Q: What is the target?

A: It is a bacterial protein containing a putative restriction endonuclease domain, or possibly just one domain of that protein.

Q: The target's sequence is: MKWQEVCDNKYLQDLPFKIELNKWGQIVMSPAKPKHSIYQGLIQELLNSLLNTGFAFPECAISTSDNVKVADIVWASDERLNIIENEDVASIAPELCVEIKSASNTLEEMQTKKDLYFEAKAEEVWVCDKNGNLTFFNKHGKLDKSLLVPDFPTSIRRRHQSVN

The starting design, a 75-residue minibinder, is: MTPGEIDAENMLKELREMGARPVYDPKTDELTVYIGNIPAIFKGASEDINDVRAFFRTAIGIAKQHLEEEAAANQ

Predicted complex (target, then binder):
């Protein structure tokens, strides 16, 4: 199946699932939980608050060597937005791709996604765990802080969230 | 069984009656439904029965469309 066929299929619209394509073109669905969506909202809001150029947005479909992957949140420069905003699947990754780890994701899957996003020209990939703790990576390895967004904290919480 | 589990079992029966082939892989926790030549894969099938119910509703919709398309092609 091609990504355009996914976009045009009425039974695949408005589902409570993230939809991706694997290397065989098969539809892969995974659940979208409220906690996952809350972290998407928090990260997107803070990125757009800290950065005054480009735009952060959720659920960006990216063409990779392993078919279509969907980054949970991205930030793209105005240059890359001009390329991708009218495409059905991004032909170049946004500079920043963020994945929120869920129970359905293995460590191997997350490593594979990082490698695919860097191959697609992402500059940084972040992984947010189930507790809101972020790890920043570039193509050379782990970063103590983001080079794209130096002021972004390594721990993100909603207001009045309990802390352990 | 809970009401949600009963609902999921009823939808599974409906899928099988429509000719769909559900397959569960416990190693990957993936539930695959084959509808003709279109496999749909659901990851994390063991976590929440409500997610499986939503996936089965989607699969039933696709199966109904497939059967309608087959009926039209055979006229």
């Amino acid at each position: 199946m091609k990504w355009q066929e996914v976009c045009d299929n009425k039974y695949l619209q408005d589902l409570p699932f993230k939809i991706e394509l694997n290397k065989w073109g098969q539809i892969v669905m995974s659940p979208a939980k409220p906690k996952h969506s809350i972290y998407q909202g928090l990260i997107q809001e803070l990125l757009n608050s800290l950065l005054n150029t480009g735009f952060a947005f959720p659920e960006c479909a990216i063409s990779t060597s392993d078919n279509v992957k969907v980054a949970d949140i991205v930030w793209a420069s105005d240059e890359r937005l001009n390329i991708i905003e009218n495409e059905d699947v991004a032909s170049i990754a946004p500079e920043l791709c963020v994945e929120i780890k869920s129970a359905s994701n293995t460590l191997e899957e997350m490593q594979t996604k990082k490698d695919l996003y860097f191959e697609a020209k992402a500059e940084e990939v972040w992984v947010c765990d189930k507790n809101g703790n972020l790890t920043f990576f570039n193509k050379h390895g782990k970063l103590d802080k983001s080079l794209l967004v130096p002021d972004f904290p390594t721990s993100i919480r909603r207001r009045h969230q309990s802390v352990n | 069984m809970t009401p949600g589990e009963i609902d999921a079992e009823n939808m599974l029966k409906e899928l099988r009656e429509m000719g769909a082939r559900p397959v569960y892989d416990p190693k990957t926790d993936e539930l695959t439904v084959y509808i003709g030549n279109i496999p749909a894969i659901f990851k994390g099938a063991s976590e929440d029965i409500n997610d499986v119910r939503a996936f089965f509703r989607t699969a039933i919709g696709i199966a109904k469309q497939h059967l309608e398309e087959e009926a039209a092609a055979n006229q």

Where on the target does it sit?

A: The binder's third strand pairs with a target strand spanning Gln26 to Pro31. Its second helix covers a largely nonpolar patch that includes target Tyr11, Leu15 and Phe17, and the intervening loop approaches target Lys33 and Ser104. All structures and binding changes here are computed, not measured in a laboratory. Each candidate is built on and compared with the reference, meaning the best design so far.

Q: Binder Phe42, on the third strand, touches target Phe17, Met29, Ser30 and Pro31, while binder Phe55, on the second helix, touches target Phe17 and Met29. What's the likely effect of p.Phe42Met with p.Phe55Ile?

A: Likely a large loss in binding, so the starting design remains the reference. The candidate cannot be placed reliably on the target, leaving its contacts unknown. Removing both rings may hollow out a nonpolar cluster, but their effects cannot be separated.

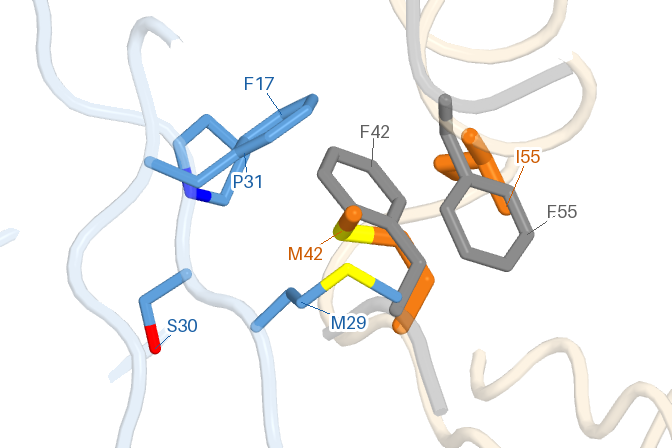
The substitutions p.Phe42Met and p.Phe55Ile, with old side chains gray, new ones orange, and target Phe17, Met29, Ser30 and Pro31 blue. In every panel, a dashed line is a polar contact in that particular model; some don't hold up in repeat predictions, and the text doesn't count them.

Q: On the third strand, Lys43 rests against target Val28, forms a backbone hydrogen bond with target Met29 and makes a salt bridge with target Glu109. Should I expect p.Lys43Ser to boost binding?

A: No, expect a steep decline, and lysine stays. No dependable bound arrangement emerges. Serine is short and neutral, so it presumably supplies neither the nonpolar contact nor the charge pairing.

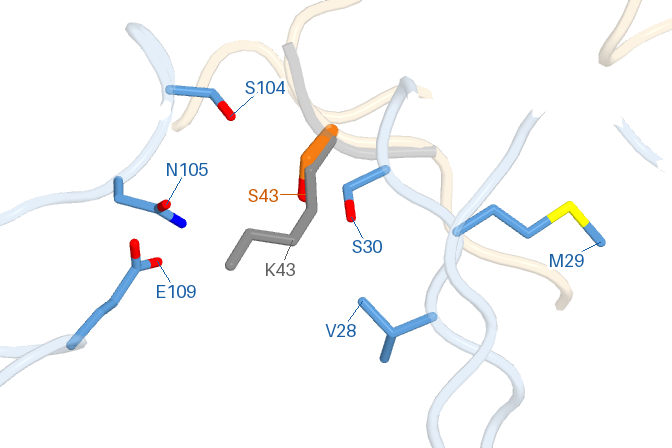
The site of p.Lys43Ser, with target Val28, Met29 and Glu109.

Q: Pro39, on the same strand, touches target Gln26. What happens to affinity when p.Pro39Ala is introduced?

A: Predicted affinity rises sharply, and this candidate becomes the reference. Ala39 still touches target Gln26 and adds a backbone hydrogen bond with target Ile27. Alanine has the amide hydrogen that proline lacks, which probably extends the strand pairing. That apparently outweighs binder Asp51 leaving target Pro31 and binder Glu30 nearing the similarly charged target Glu109.

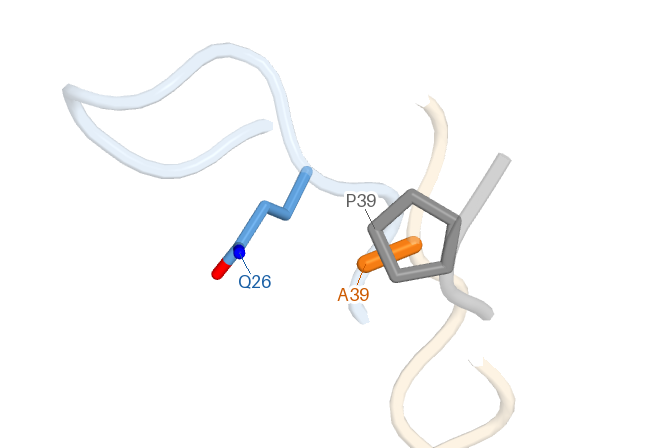
The substitution p.Pro39Ala beside target Gln26.

Q: Tyr34, on the binder's second strand, only grazes target Gln26, and loop residue Glu47 now just brushes target Lys33 and Ala103. What happens when the binder carries p.Tyr34Glu and p.Glu47Tyr?

A: Binding probably deteriorates, so neither is kept. Neither new residue holds a lasting contact with the target, although binder Thr58 reaches target Met29. The contacts do not explain the loss well.

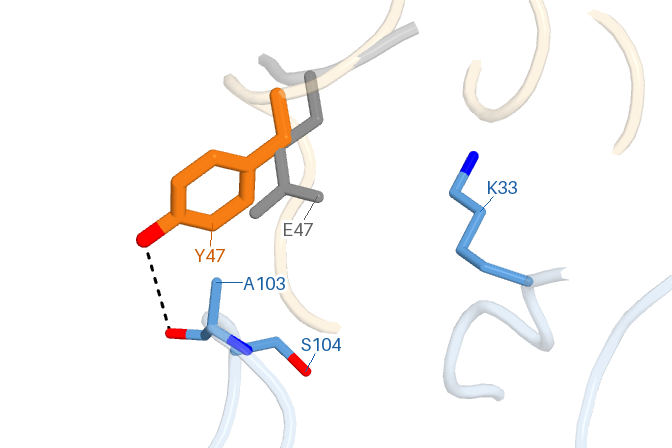
A view of p.Glu47Tyr with target Lys33, Ala103 and Ser104.

Q: In the second helix, Phe55 lies against target Phe17 and Met29, and binder Thr58 against target Leu15. What's the binding verdict on p.Phe55Met with p.Thr58Leu?

A: Unfavorable: predicted binding is much weaker, and the reference stands. Binder Leu58 adds target Phe17, but binder Met55 loses target Met29, and binder Phe42 comes away from target Phe17 and Pro31. Together the substitutions seem to disturb the nonpolar cluster's fit.

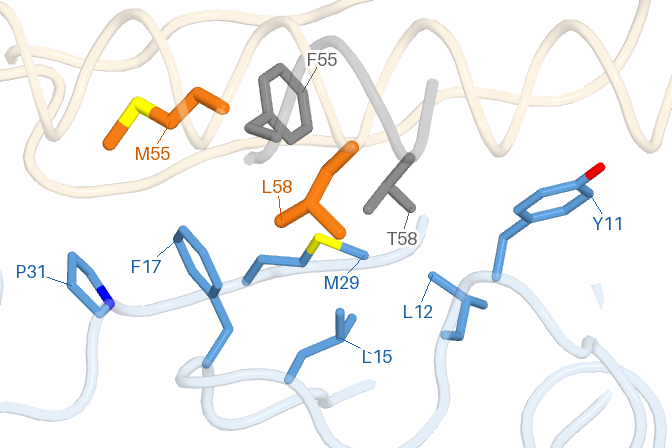
The substitutions p.Phe55Met and p.Thr58Leu with target Leu15, Phe17, Met29 and Pro31.

Q: Ala39 touches target Gln26 and pairs with the backbone of target Ile27, while Ala54, in the binder's second helix, meets target Phe17. Does p.Ala39Phe with p.Ala54Glu represent an improvement?

A: No, a large predicted regression, so both alanines stay. Phe39 preserves the old contacts, and Glu54 touches target Pro16 as well as Phe17. A charge against that nonpolar surface may be costly, as may the bulk at position 39, but neither is isolated.

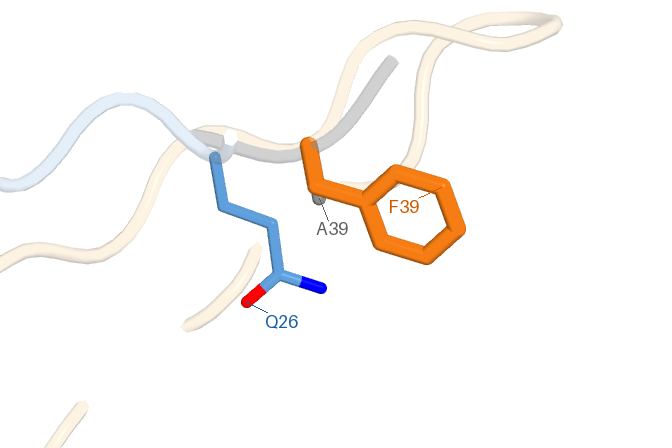
A view of p.Ala39Phe with target Gln26.

Q: Gly4, in the binder's first helix, has no stable contact with the target. What's the likely effect of p.Gly4Val?

A: Likely no real change, and it is not carried forward. Valine makes no lasting contact either, which suggests the position lies outside the interface.

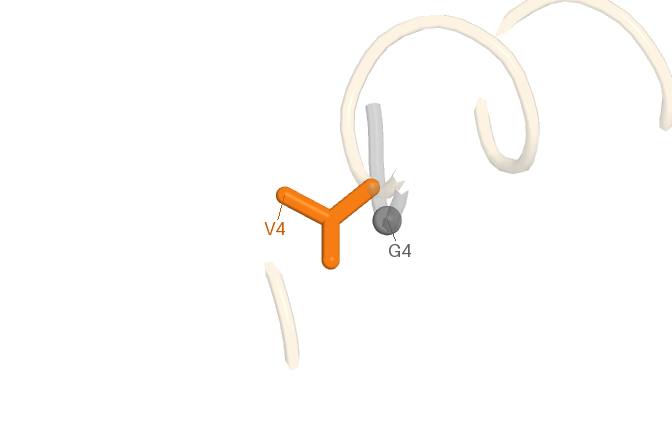
The substitution p.Gly4Val, with no target residue near enough to draw.

Q: Third-strand Ile41 touches target Gln26 and Val28 and pairs with the target backbone at Ile27 and Met29. Binder Gln65, in the second helix, hydrogen-bonds to target Asn9. Should I expect p.Ile41Ser with p.Gln65Met to boost binding?

A: No, expect a large decline, and both are dropped. Ser41 keeps the backbone bonds but loses the side-chain contacts, while Met65 lies against target Asn9 and Tyr11. Despite some new contacts elsewhere, binder Phe42 leaves target Met29 and binder Lys43 leaves target Val28. The strand pairing may need nonpolar support, though either substitution could contribute.

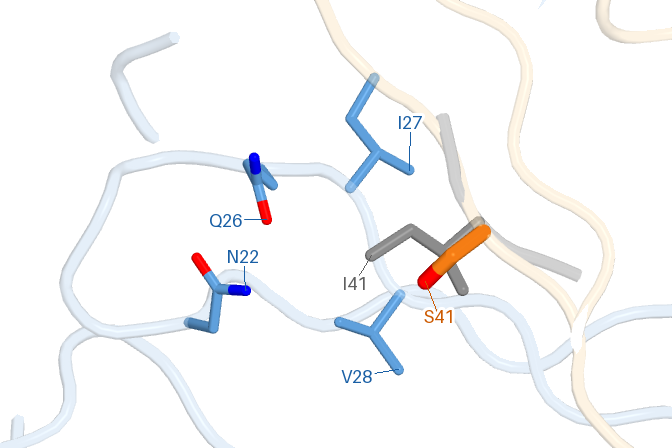
The site of p.Ile41Ser, with target Asn22, Gln26, Ile27 and Val28.

Q: In the second helix, Gly61 skims target Tyr11, and binder His66 has no regular target contact. What happens to affinity with p.Gly61Lys and p.His66Tyr?

A: Predicted affinity holds steady, and the reference is unchanged. Lys61 settles against target Tyr11, while binder Tyr66 finds no partner. Extra contact here appears to add little.

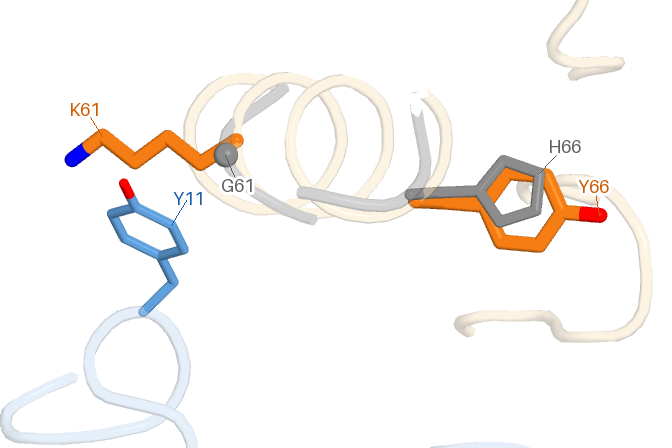
The substitutions p.Gly61Lys and p.His66Tyr with target Tyr11.

Q: Lys43 still engages target Val28, Met29 and Glu109, and binder Gln65 bonds to target Asn9. What happens when the binder carries p.Lys43Glu and p.Gln65Met?

A: Binding probably deteriorates, so neither is adopted. Met65 again meets target Asn9 and Tyr11. Binder Glu43 keeps the nonpolar contact and backbone bond but puts a negative charge beside target Glu109. Losing the salt bridge would fit both this result and the serine one, although Met65's share is unknown.

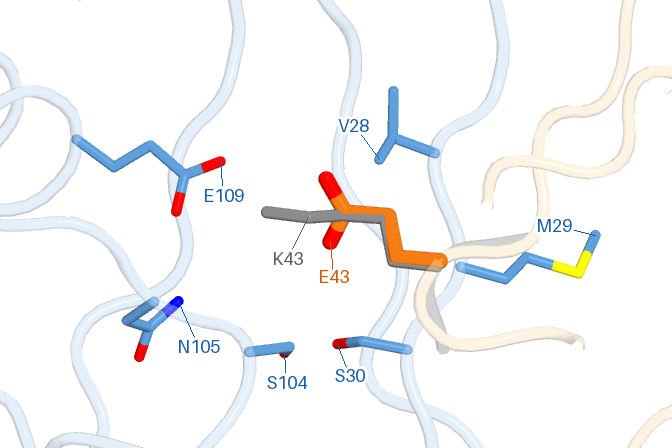
A view of p.Lys43Glu with target Val28, Met29 and Glu109.

Q: Phe55 sits against target Phe17 and Met29. What's the binding verdict on p.Phe55Leu alone?

A: Unfavorable: modelled binding is much weaker, so phenylalanine stays. Leucine hardly reaches target Phe17 and loses Met29. Among other shifts, binder Phe42 leaves target Pro31, and binder Gln65 loses its bond to target Asn9. Along with the isoleucine and methionine candidates, this suggests that the position needs the ring's size and shape as well as its nonpolar character.

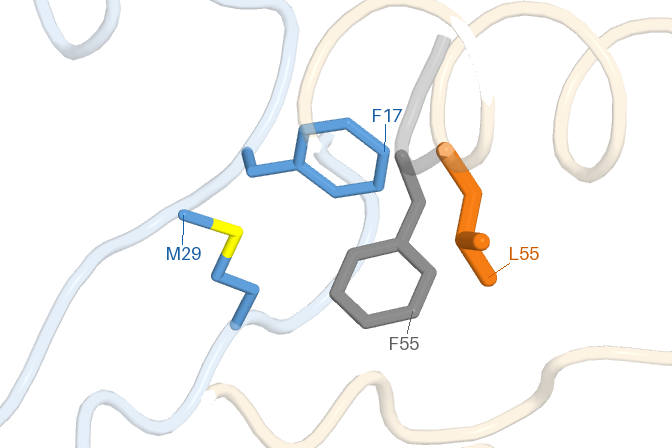
The substitution p.Phe55Leu beside target Phe17 and Met29.

Q: In the reference's second helix, Asp51 touches target Phe17, and binder Ile62 touches target Leu12. Does p.Asp51Val with p.Ile62Tyr represent an improvement?

A: No, a large regression is predicted, and both are set aside. Val51 meets target Pro31, while binder Tyr62 reaches target Met1 and Ile27. Binder Ala39 loses its backbone bond to that same Ile27. The bulky tyrosine may disturb the strand pairing, though removing aspartate could also matter.

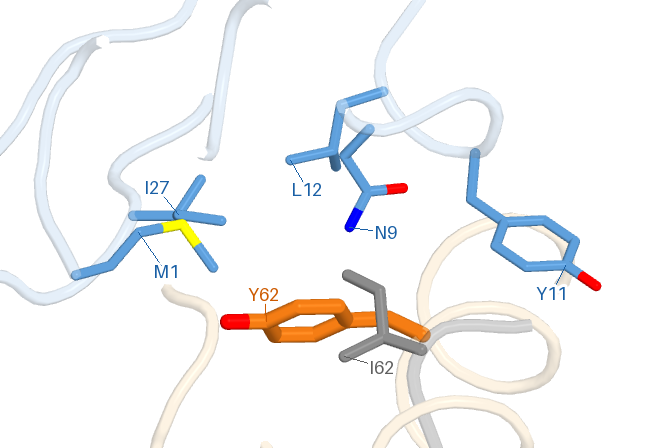
The site of p.Ile62Tyr, with target Met1, Leu12 and Ile27.

Q: The binder's own Leu12, in its first helix, makes no consistent target contact. What's the likely effect of p.Leu12Lys?

A: Likely no real change, and leucine is retained. Lysine does not engage the target either, which is probably why its charge matters little to binding.

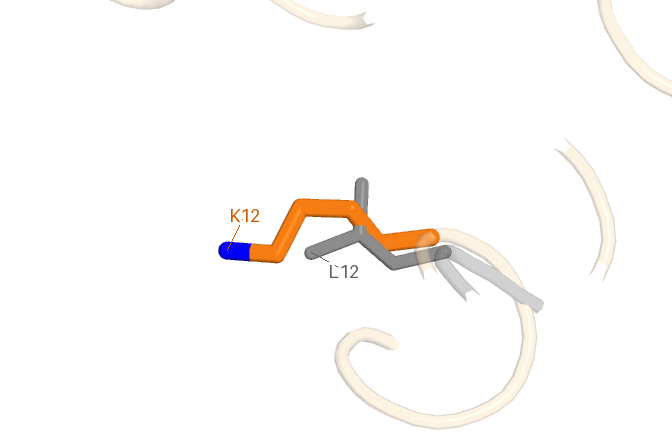
The substitution p.Leu12Lys, with no target residue close enough to show.

Q: Phe42 touches target Phe17, Met29 and Pro31, while binder Glu47 only brushes target Lys33 and Ala103. Should I expect p.Phe42Leu with p.Glu47Leu to boost binding?

A: Yes, a boost is likely, and both join Ala39 in the new reference. Leu42 keeps target Phe17 and Pro31, binder Leu47 settles against target Ala103 and Ser104, and binder Asp51 regains target Pro31. Leucine may anchor the loop where glutamate and tyrosine make little contact, but the credit belongs to the pair.

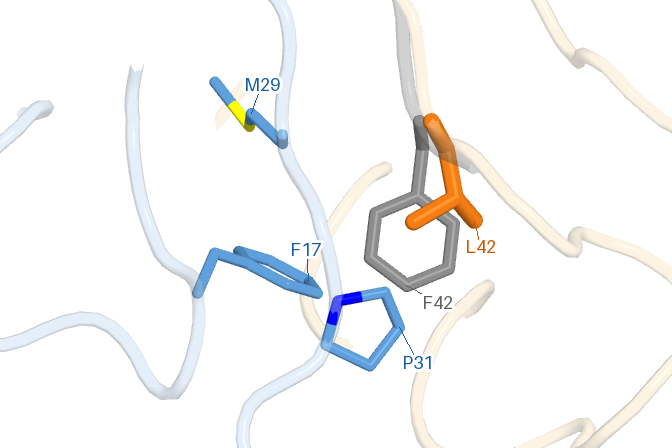
A view of p.Phe42Leu with target Phe17, Met29 and Pro31.

Q: Leu42 now rests on target Phe17 and Pro31. What happens to affinity when p.Leu42Asp is introduced?

A: Computed affinity falls, so leucine stays. Aspartate makes only glancing contact with target Phe17, Met29 and Pro31. A short, charged side chain probably suits this nonpolar patch poorly, giving up water without finding a compensating partner.

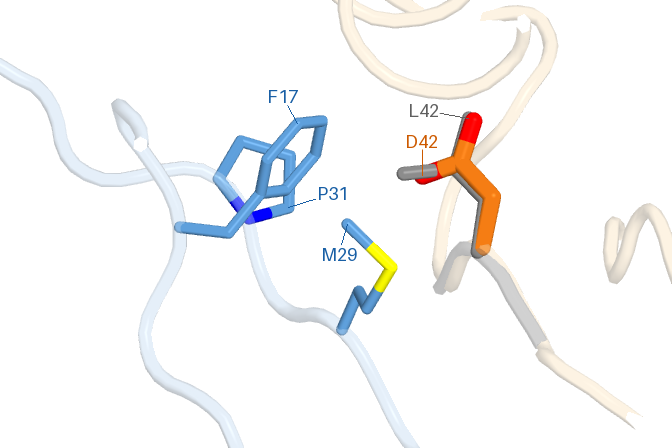
The substitution p.Leu42Asp beside target Phe17, Met29 and Pro31.

Q: Asp51 now touches target Pro31 and forms a salt bridge with target Lys33. What happens when the binder carries p.Asp51Lys?

A: Binding probably deteriorates, and aspartate is kept. Lys51 touches target Pro16, Phe17 and Pro31, but the salt bridge is gone. Binder Asp48 also loses its bridge to target Lys33, and binder Leu47 leaves target Ala103 and Ser104. Reversing the charge seems to unseat the neighboring loop.

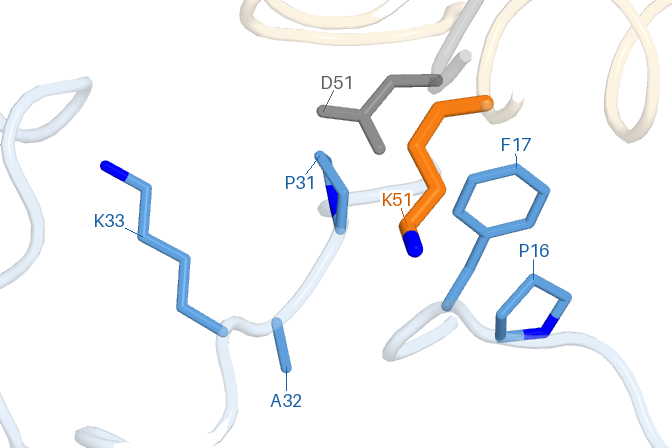
The site of p.Asp51Lys, with target Pro16, Phe17, Pro31 and Lys33.

Q: Thr58, in the second helix, contacts target Leu15. What's the binding verdict on p.Thr58Val?

A: Indifferent: no real change is predicted, so threonine stays. Valine keeps target Leu15 and adds target Met29, while binder Ile62 loses target Leu12. Valine and threonine are similar in shape, and the traded contacts may offset each other.

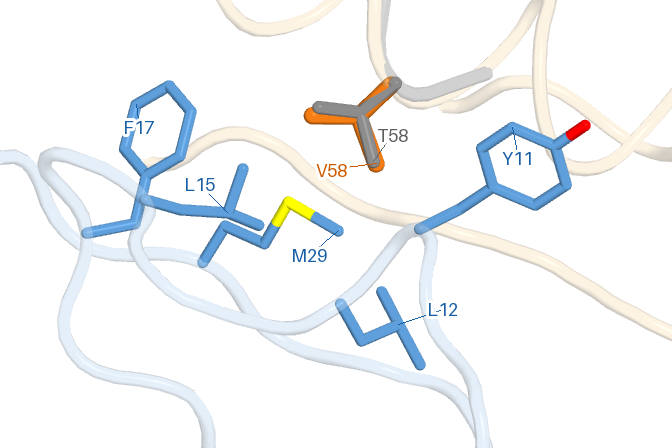
A view of p.Thr58Val with target Leu12, Leu15 and Met29.

Q: Which design comes out best overall?

A: The one carrying p.Pro39Ala, p.Phe42Leu and p.Glu47Leu. Its predicted binding is far better than the starting design's, and its interface is modelled with confidence. Its sequence is: MTPGEIDAENMLKELREMGARPVYDPKTDELTVYIGNIAAILKGASLDINDVRAFFRTAIGIAKQHLEEEAAANQ

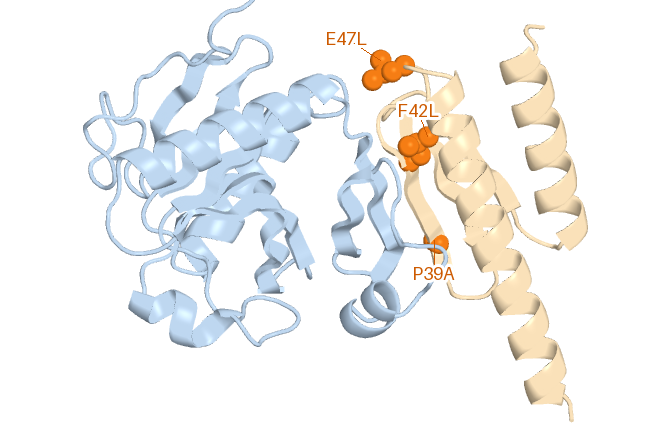
The whole final complex, with the target pale blue, the binder pale orange, and side chains that differ from the start as orange spheres.

Q: What does this target want from a binder?

A: The predictions favor a strand that pairs with target Ile27 and Met29 through binder positions 39, 41 and 43. That means alanine at 39 with its backbone free to bond, probably a nonpolar side chain such as isoleucine at 41, and lysine at 43 facing target Glu109.

They also favor nonpolar cover over target Phe17, Met29 and Pro31, with phenylalanine at binder position 55 and leucine or phenylalanine at 42. Nearby, they prefer aspartate at 51 facing target Lys33, and leucine at 47 against target Ala103 and Ser104, though that leucine's benefit appears only together with binder Leu42.

They argue against proline at 39, aspartate at 42, losing the positive charge at 43, lysine at 51 and a smaller side chain at 55. A charge at 54 and extra bulk at 39 or 62 are suspect too, but only on the evidence of paired substitutions.